Q: What surface does this antibody Fv cover on its target, an integrase from Planctomycetota?

Target: MKKHEWREKTEDGGVRLVTATRHAGKWALQSRLKSEMEWTKFPTIPLEDLEALREVIWNKYQRSRVPHGHVLEIDQLIERAKN

Starting design: VH: QVQLVQSGGGLVQPGGSLRVSCAASGFTSSISYMDWVRQAPGKGFEWVGRSRNTPFRETTEYAASVRGRFTISRHTSEDLLYLELNTVKTEDTAVYFCARLQVYIDPLGNVSYALRIWGQGTMVTVSS VL: DIQMTQSPSSVSASVGDRVIITCRASQGIGSYLAWYQQKPGRAPRLLIYDASRLQSGVPSRFSGRGSGTEFTLTINSLQPEDFATYYCQQLAQSPFTFGGGTKVEIK

Backbone model:
């Protein structure tokens, strides 16, 4: 199981924590505001989060931390979400 | 029905420039990953680079042996892929193939891929 | 860079023989490996993708096995049209390197 984490600033100055996991070729995402205790799970990953994930995965691929196949998986998900 | 047809190539002097073209037809997918691969006479293959038609950063990758000297570009409206060879060396003498990545998705959603569709090859000879 | 070491470099065989070709990767590549057949003056033909999956239209006498660093291509009962050069390619990390090739020749 591959685990990928990042954080984003919200417009009101808060911090959003994001965790994406890969298991058996399937990607899952959850997020939480740093000020809160509960994680929100996303049955369908939103396009904006897929695009953020894509950048994280691309950077890891360039550092040889993940295979190119993971980049391709995210690209397929993004194409599906736009259609 | 799907095919890659190459053109260009020929003789070029060391230090010179040349362009090889690859025309795609019969493809319907909006996502296209295209590679250039070369084969020196009597030798095996060397991957040259990959072009992606996505709007993400780093849409093109190159082998170290050609980085800074070769440029891969494309015209999506014409389904054309180009390889521009600049500052060529005798070591660049090879048959240059374009090839398109086929993406395979199994019933479980697992993604795999390989270079399924190849152009016919274009000879580039670098000689004085 | 991930180096792909292919063996043997050549093999002499007869029609009906079983031929086994091996590729070794210098680092783990999962199952991101393809096998190609090339005849003189021709572009390569994809045989196997994802280490073991047979490409549509390729005869079932071809099979692939392996994961990680060790991979094999097997031709079960060699046919006259199988005399060619065979190459592996890793597709896990750029540069997406090829093995050095195995020439299968008629005995």
């Amino acid at each position: 199981m591959k685990k990928h984490e990042w954080r984003e600033k919200t417009e009101d100055g808060g911090v959003r924590l994001v965790t994406a996991t890969r298991h058996a070729g399937k990607w899952a995402l959850q997020s939480r505001l740093k000020s809160e205790m509960e994680w929100t799970k996303f049955p369908t990953i939103p396009l904006e989060d897929l695009e953020a994930l894509r950048e994280v995965i691309w950077n890891k691929y360039q550092r040889s931390r993940v295979p190119h196949g993971h980049v391709l998986e995210i690209d397929q998900l993004i194409e599906r979400a736009k259609n | 029905q799907v095919q890659l047809v190459q053109s260009g190539g020929g003789l070029v002097q060391p230090g010179g420039s040349l362009r090889v073209s690859c025309a795609a037809s019969g493809f319907t997918s909006s996502i296209s990953y295209m590679d250039w691969v070369r084969q020196a006479p009597g030798k095996g293959f060397e991957w040259v680079g990959r072009s992606r038609n996505t709007p993400f950063r780093e849409t093109t990758e190159y082998a170290a042996s050609v980085r800074g000297r070769f440029t891969i570009s494309r015209h999506t409206s014409e389904d054309l892929l180009y390889l521009e060879l600049n500052t060529v060396k005798t070591e660049d003498t090879a048959v240059y193939f374009c090839a398109r990545l086929q993406v395979y998705i199994d019933p479980l959603g697992n993604v795999s891929y390989a270079l399924r569709i190849w152009g016919q090859g274009t000879m580039v000879t670098v000689s004085s | 860079d991930i180096q792909m070491t292919q063996s043997p470099s050549s093999v002499s065989a007869s029609v009906g023989d079983r031929v086994i070709i091996t590729c070794r990767a210098s680092q783990g590549i999962g199952s991101y490996l393809a096998w190609y057949q090339q005849k003189p003056g021709r572009a390569p033909r994809l045989l196997i993708y994802d280490a073991s999956r047979l490409q549509s239209g390729v005869p079932s006498r071809f099979s692939g096995r392996g994961s990680g660093t060790e991979f094999t291509l097997t031709i079960n009962s060699l046919q006259p049209e199988d005399f060619a050069t065979y190459y592996c390619q890793q597709l896990a990390q750029s540069p997406f390197t090829f093995g050095g090739g195995t020439k299968v020749e008629i005995k």

A: Mainly two helical stretches and the loop joining them, from Glu51 to Lys82, plus a strand edge at Lys26. Binder residues carry H: or L: for heavy or light chain, and target residues have no prefix. Numbering is sequential along each chain. All structures and binding changes here are computed, not measured.

Q: H:Phe56 in CDR-H2 rests on Arg54 and Ile78. L:Gln93 in CDR-L3 touches Tyr61 and hydrogen-bonds to Ser64 and the Val66 backbone. Does changing H:phenylalanine 56 to tyrosine and L:glutamine 93 to tryptophan affect binding?

A: It seems to: predicted binding improves, and both edits are kept. H:Tyr56 also reaches Glu51, while L:Trp93 lies along Ser64, Val66 and Pro67. Broader packing may outweigh the lost hydrogen bonds.

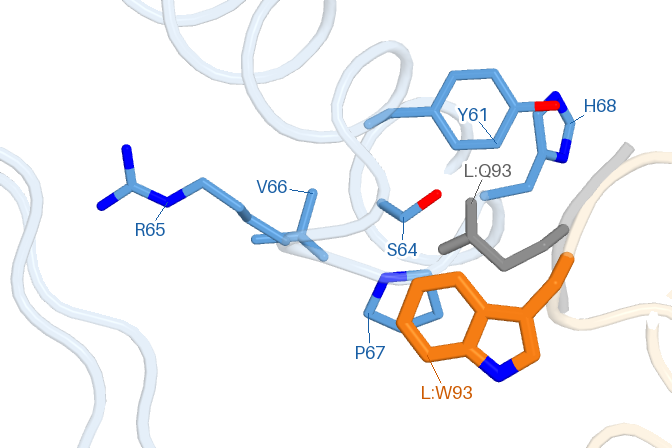
L:Glutamine 93 to tryptophan beside Ser64, Val66 and Pro67, with the old side chain gray, the new one orange and the target blue. The close-ups each come from a single predicted structure, whose polar contacts are dashed; the description keeps to bonds found in a majority of the models.

Q: In CDR-H1, H:Ser30 hydrogen-bonds to Glu79, and H:Tyr33 sits against His68 and Leu72 while bonding to Asp75. Assume H:serine 30 to alanine and H:tyrosine 33 to asparagine. Does binding drop?

A: Yes, it is predicted to drop sharply. H:Ala30 loses contact and H:Asn33 only grazes Leu72. The missing hydroxyls and ring probably explain it.

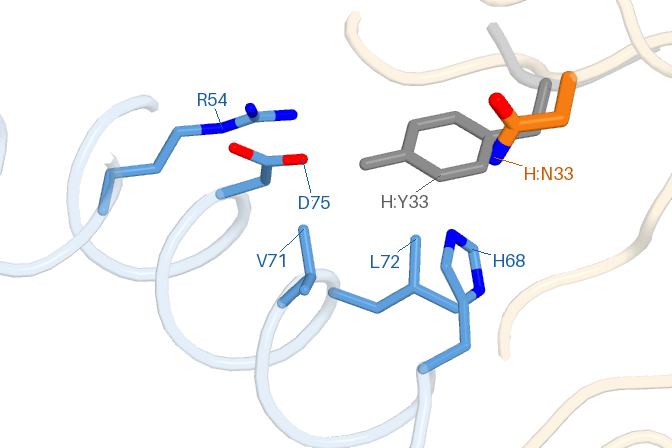
H:Tyrosine 33 to asparagine, near His68, Leu72 and Asp75.

Q: H:Tyr56 meets Glu51, Arg54 and Ile78. H:Tyr113 in CDR-H3 covers Gly69 and Leu72 and bonds to the Gly69 backbone. Do H:tyrosine 56 to histidine and H:tyrosine 113 to tryptophan improve complementarity?

A: No, predicted binding is far worse than for the best design so far. No reliable pose emerges, so contacts cannot explain why.

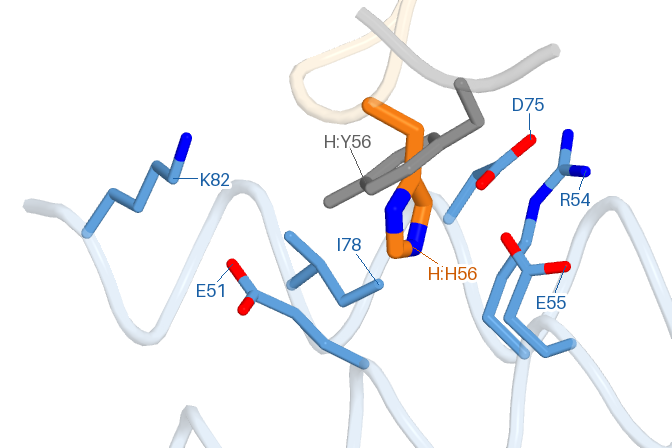
H:Tyrosine 56 to histidine, near Glu51, Arg54 and Ile78.

Q: H:Arg52 leans on Trp58 and bonds to His68, close to the like-charged Arg54. L:Ala92 shares a backbone hydrogen bond with His68. Rate H:arginine 52 to serine with L:alanine 92 to proline.

A: Neutral, most likely, so neither is kept. H:Ser52 loses contact, while L:Pro92 retains the backbone bond and meets Pro67. Less repulsion and new packing may offset the losses.

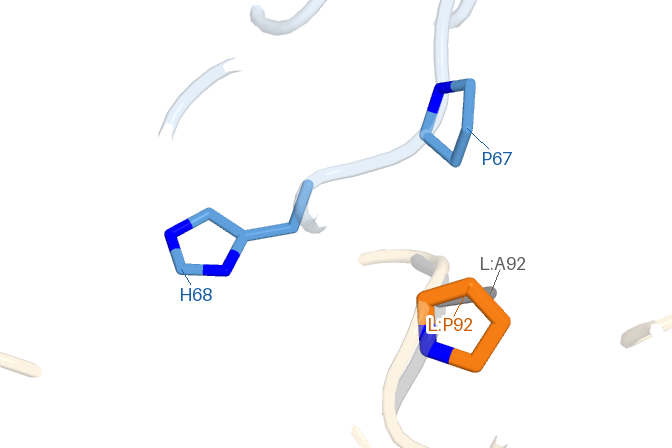
L:Alanine 92 to proline, beside Pro67 and His68.

Q: H:Tyr113 still covers Gly69 and Leu72, and L:Leu91 brushes His68. Is H:tyrosine 113 to lysine with L:leucine 91 to glutamate a gain-of-binding candidate?

A: No, it is predicted to lose heavily, with no trustworthy pose. Burying charges near this largely nonpolar patch may be costly, though no contacts confirm that.

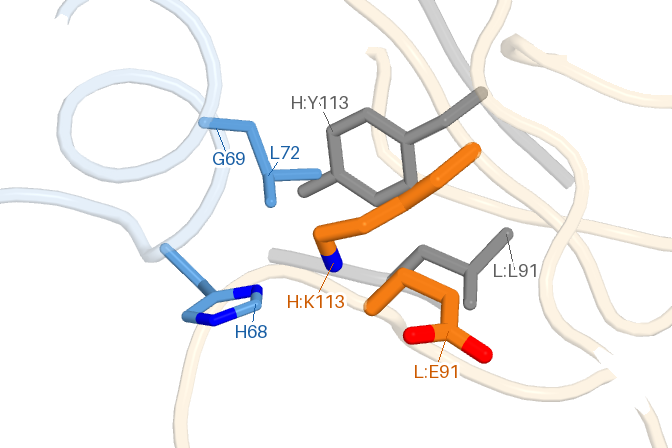
H:Tyrosine 113 to lysine and L:leucine 91 to glutamate, near His68, Gly69 and Leu72.

Q: H:Ile31 touches Asp75 and Glu79, while L:Gly30 in CDR-L1 has no steady contact. What is the verdict on H:isoleucine 31 to leucine with L:glycine 30 to glutamate: tighter, looser or the same?

A: Tighter in the prediction, making this the best design so far. H:Leu31 rests on Asp75 and L:Glu30 skims Pro67, which hardly explains the gain.

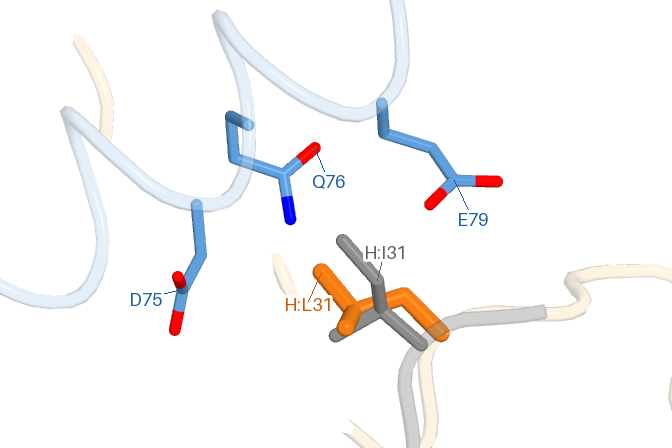
H:Isoleucine 31 to leucine, beside Asp75, Gln76 and Glu79.

Q: H:Tyr56 now bonds to Glu51 and Lys82 besides packing on the helices, and L:Trp93 covers Ser64, Val66 and Pro67. Tell me whether H:tyrosine 56 to leucine and L:tryptophan 93 to methionine affect binding.

A: They seem to: modelled binding weakens. L:Met93 keeps the loop contacts and adds Tyr61, but H:Leu56 retains only Arg54. That suggests the tyrosine's reach and hydroxyl matter.

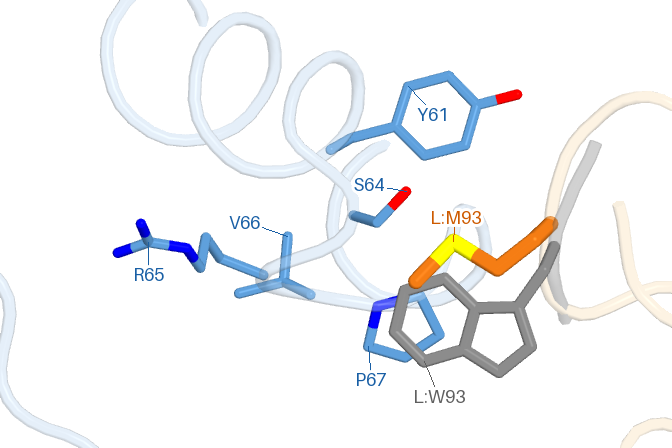
L:Tryptophan 93 to methionine, along Tyr61, Ser64, Val66 and Pro67.

Q: H:Arg57 lightly touches Arg54, Glu55, Trp58 and Asn59, and H:Glu58 lies against Trp58. With H:arginine 57 to methionine and H:glutamate 58 to tryptophan, would binding fall?

A: Yes, it is expected to fall. Neither new residue holds a contact, and H:Tyr56 leaves Arg54. Greasy side chains may suit this charged helix face poorly.

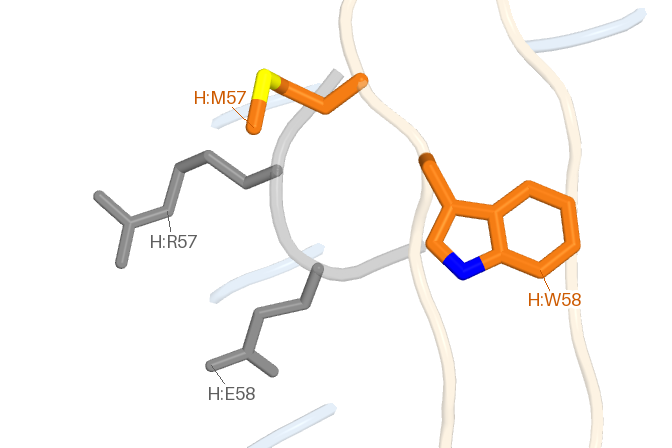
H:Arginine 57 to methionine and H:glutamate 58 to tryptophan, with the old binder laid onto the new pose and no target residue close enough to draw.

Q: H:Glu58 touches Trp58, and L:Phe96 touches His68. Do H:glutamate 58 to proline and L:phenylalanine 96 to tryptophan make a better fit?

A: No, computed binding worsens. Both keep their partners, although H:Val103 comes off Leu72. The contacts leave the cause unclear.

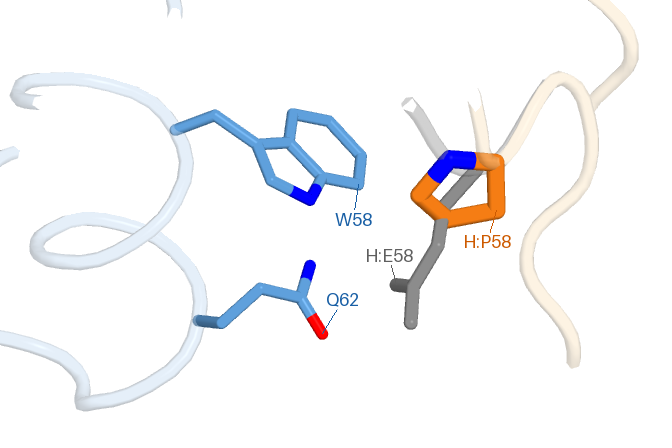
H:Glutamate 58 to proline, near Trp58 and Gln62.

Q: H:Leu31 rests on Asp75, and H:Ile105 grazes Gln76 and Arg80. How do H:leucine 31 to arginine and H:isoleucine 105 to tyrosine rate?

A: Very harmful, most likely. H:Arg31 forms a salt bridge with Glu79 but nears Lys82, and H:Tyr105 bonds to Gln76. Meanwhile H:Arg52 leaves Trp58 and His68. Repulsion and that rearrangement may outweigh the new bonds.

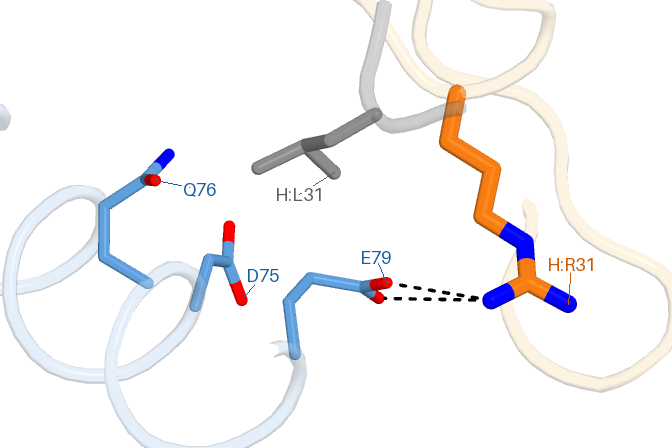
H:Leucine 31 to arginine, beside Asp75, Gln76 and Glu79.

Q: L:Tyr32 lies over Pro67 and Gly69, and L:Phe96 against His68. Should L:tyrosine 32 to glutamine with L:phenylalanine 96 to leucine count as a gain?

A: No, a large loss is predicted. Both rings may help seat this part of the target, but without a dependable pose that is conjecture.

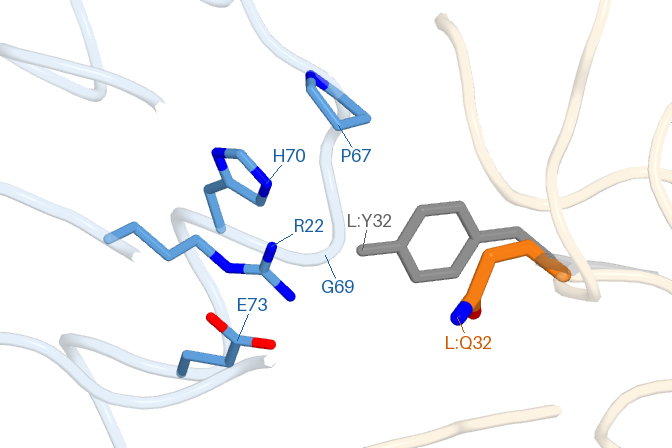
L:Tyrosine 32 to glutamine, near Pro67, Gly69 and His70.

Q: H:Tyr33 engages His68, Leu72 and Asp75, while H:Arg57 skims the helix around Glu55. Tighter, looser or the same for H:tyrosine 33 to glutamate with H:arginine 57 to glutamate?

A: Looser, by prediction. H:Glu57 pairs with Arg54 and meets Trp58, but H:Glu33 scarcely reaches His68 and Leu72, and H:Tyr56 loses Glu51. The salt bridge apparently cannot compensate.

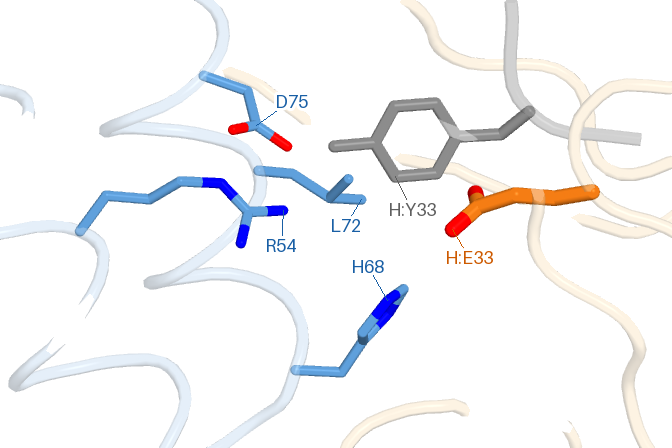
H:Tyrosine 33 to glutamate, near His68, Leu72 and Asp75.

Q: In CDR-H3, H:Gln102 has no steady contact and H:Asn110 bonds to Lys26. Do H:glutamine 102 to glutamate and H:asparagine 110 to leucine alter binding?

A: They seem to: predicted binding improves, and both carry forward. H:Glu102 still has no steady partner, while H:Leu110 settles against Gly25. Glycine leaves room for a nonpolar neighbour, though either edit could be responsible.

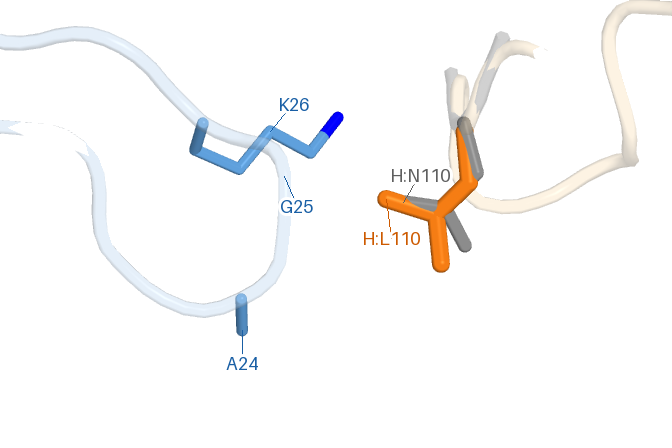
H:Asparagine 110 to leucine, beside Ala24, Gly25 and Lys26.

Q: H:Tyr33 retains its partners, and L:Ser94 brushes Tyr61. Suppose H:tyrosine 33 to glutamine and L:serine 94 to proline. Does binding drop?

A: Yes, steeply in the prediction. L:Pro94 packs against Tyr61, but H:Gln33 loses the Asp75 bond and hardly touches His68 or Leu72, probably the larger effect.

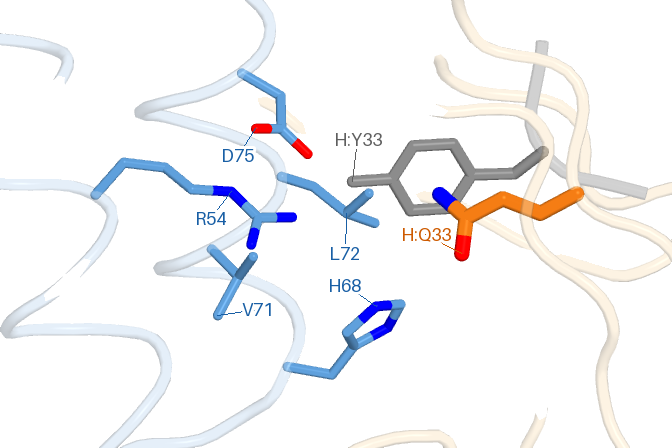
H:Tyrosine 33 to glutamine, among His68, Val71, Leu72 and Asp75.

Q: H:Tyr33 bonds to Asp75, H:Tyr113 bonds to the Gly69 backbone, and both flank Leu72. Does pairing H:tyrosine 33 to glutamine with H:tyrosine 113 to phenylalanine improve complementarity?

A: No, predicted binding worsens, though less than in the previous candidate. H:Gln33 again makes only faint contact. H:Phe113 keeps its packing without the hydrogen bond, so the ring may do much of that position's work.

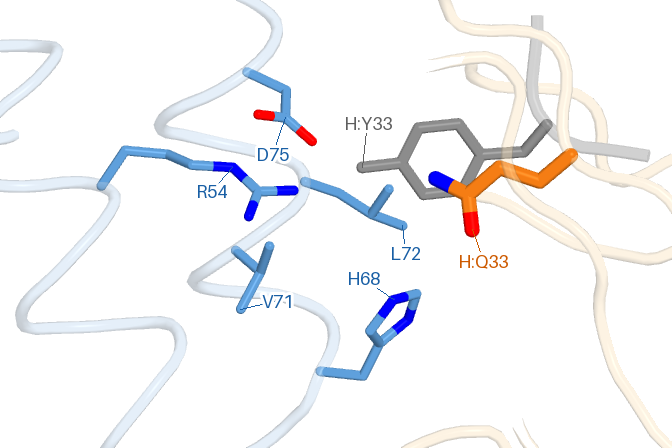
H:Tyrosine 33 to glutamine, near Arg54, His68, Leu72 and Asp75.

Q: H:Val103 sits against Leu72 and Gln76, and H:Leu108 has a backbone hydrogen bond with Lys26. Rate H:valine 103 to leucine with H:leucine 108 to aspartate.

A: Strongly harmful, most likely. Both keep those contacts, yet H:Tyr33 slips off His68 and H:Leu110 off Gly25. A shift in CDR-H3 is possible, but the cause is uncertain.

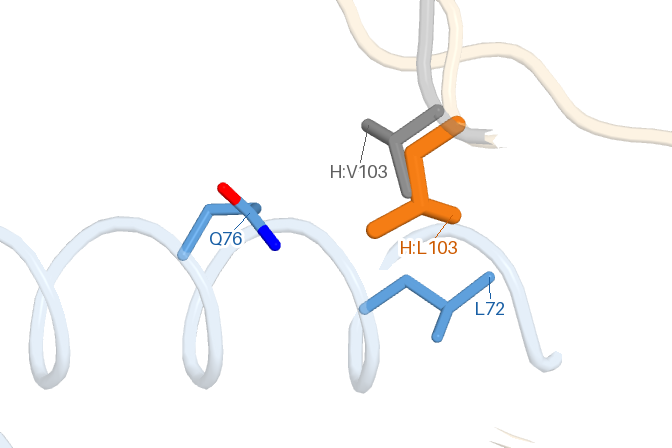
H:Valine 103 to leucine, beside Leu72 and Gln76.

Q: H:Leu108 bonds to Lys26, and L:Tyr32 covers Pro67 and Gly69. Does H:leucine 108 to asparagine with L:tyrosine 32 to leucine gain binding?

A: No, it is expected to lose a great deal. H:Asn108 only brushes Lys26, and L:Leu32 loses contact. Leucine probably cannot replace the flat ring, although the lost backbone bond may also count.

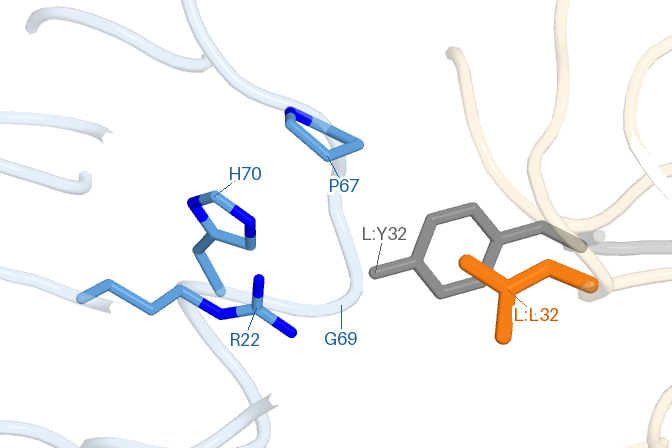
L:Tyrosine 32 to leucine, near Pro67, Gly69 and His70.

Q: H:Tyr33 spans His68, Leu72 and Asp75, and H:Leu110 touches Gly25. What is the verdict on H:tyrosine 33 to histidine with H:leucine 110 to methionine?

A: Much looser, as modelled. H:Met110 keeps Gly25, but H:His33 just grazes Leu72, and H:Ser30 and H:Leu31 lose their helix contacts. A smaller ring seems unable to bridge the site.

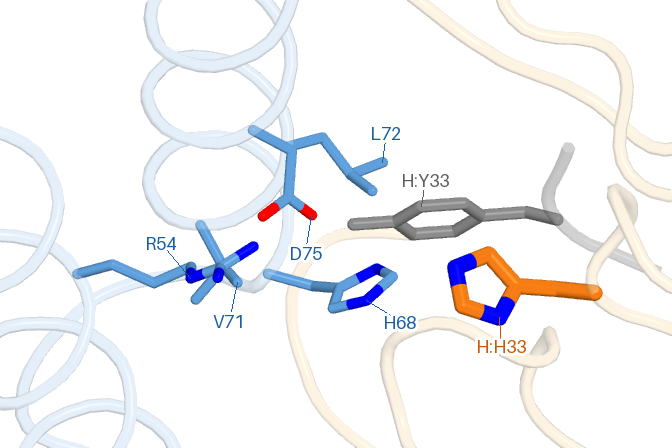
H:Tyrosine 33 to histidine, near His68, Leu72 and Asp75.

Q: Which design is best overall?

A: The one carrying H:Leu31, H:Tyr56, H:Glu102, H:Leu110, L:Glu30 and L:Trp93. It has a confident modelled interface and is predicted to bind far better than the start.

Final design: VH: QVQLVQSGGGLVQPGGSLRVSCAASGFTSSLSYMDWVRQAPGKGFEWVGRSRNTPYRETTEYAASVRGRFTISRHTSEDLLYLELNTVKTEDTAVYFCARLEVYIDPLGLVSYALRIWGQGTMVTVSS VL: DIQMTQSPSSVSASVGDRVIITCRASQGIESYLAWYQQKPGRAPRLLIYDASRLQSGVPSRFSGRGSGTEFTLTINSLQPEDFATYYCQQLAWSPFTFGGGTKVEIK

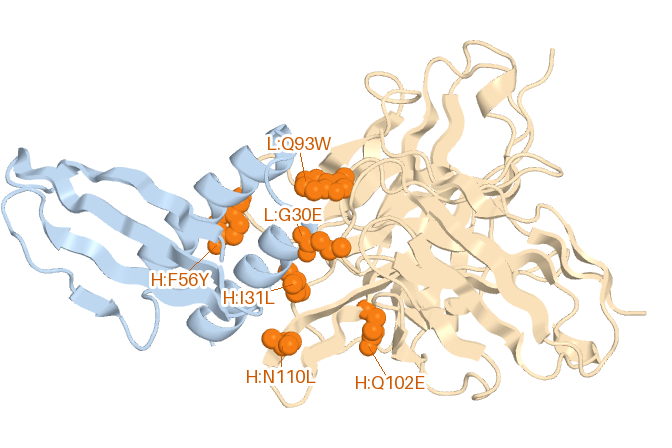
The final complex, with the target pale blue, the binder pale orange and side chains that differ from the start as orange spheres.

Q: What does this target want from a binder?

A: The predictions favor aromatic rings around Pro67, His68, Gly69 and Leu72, supplied by H:Tyr33, H:Tyr113, L:Tyr32 and L:Phe96. Tyrosine suits places where a hydroxyl can also reach a partner: H:Tyr33 to Asp75, H:Tyr113 to the Gly69 backbone and H:Tyr56 to Glu51. They also favor broad packing from L:Trp93 along the loop, and nonpolar side chains at H:Leu31, H:Val103, H:Leu108 and H:Leu110.

They disfavor replacing H:Tyr33 with shorter polar residues, removing the light-chain rings, putting charges near His68 and Gly69, and trading packing for a salt bridge. Because every candidate pairs its edits, these preferences for individual positions remain inferences.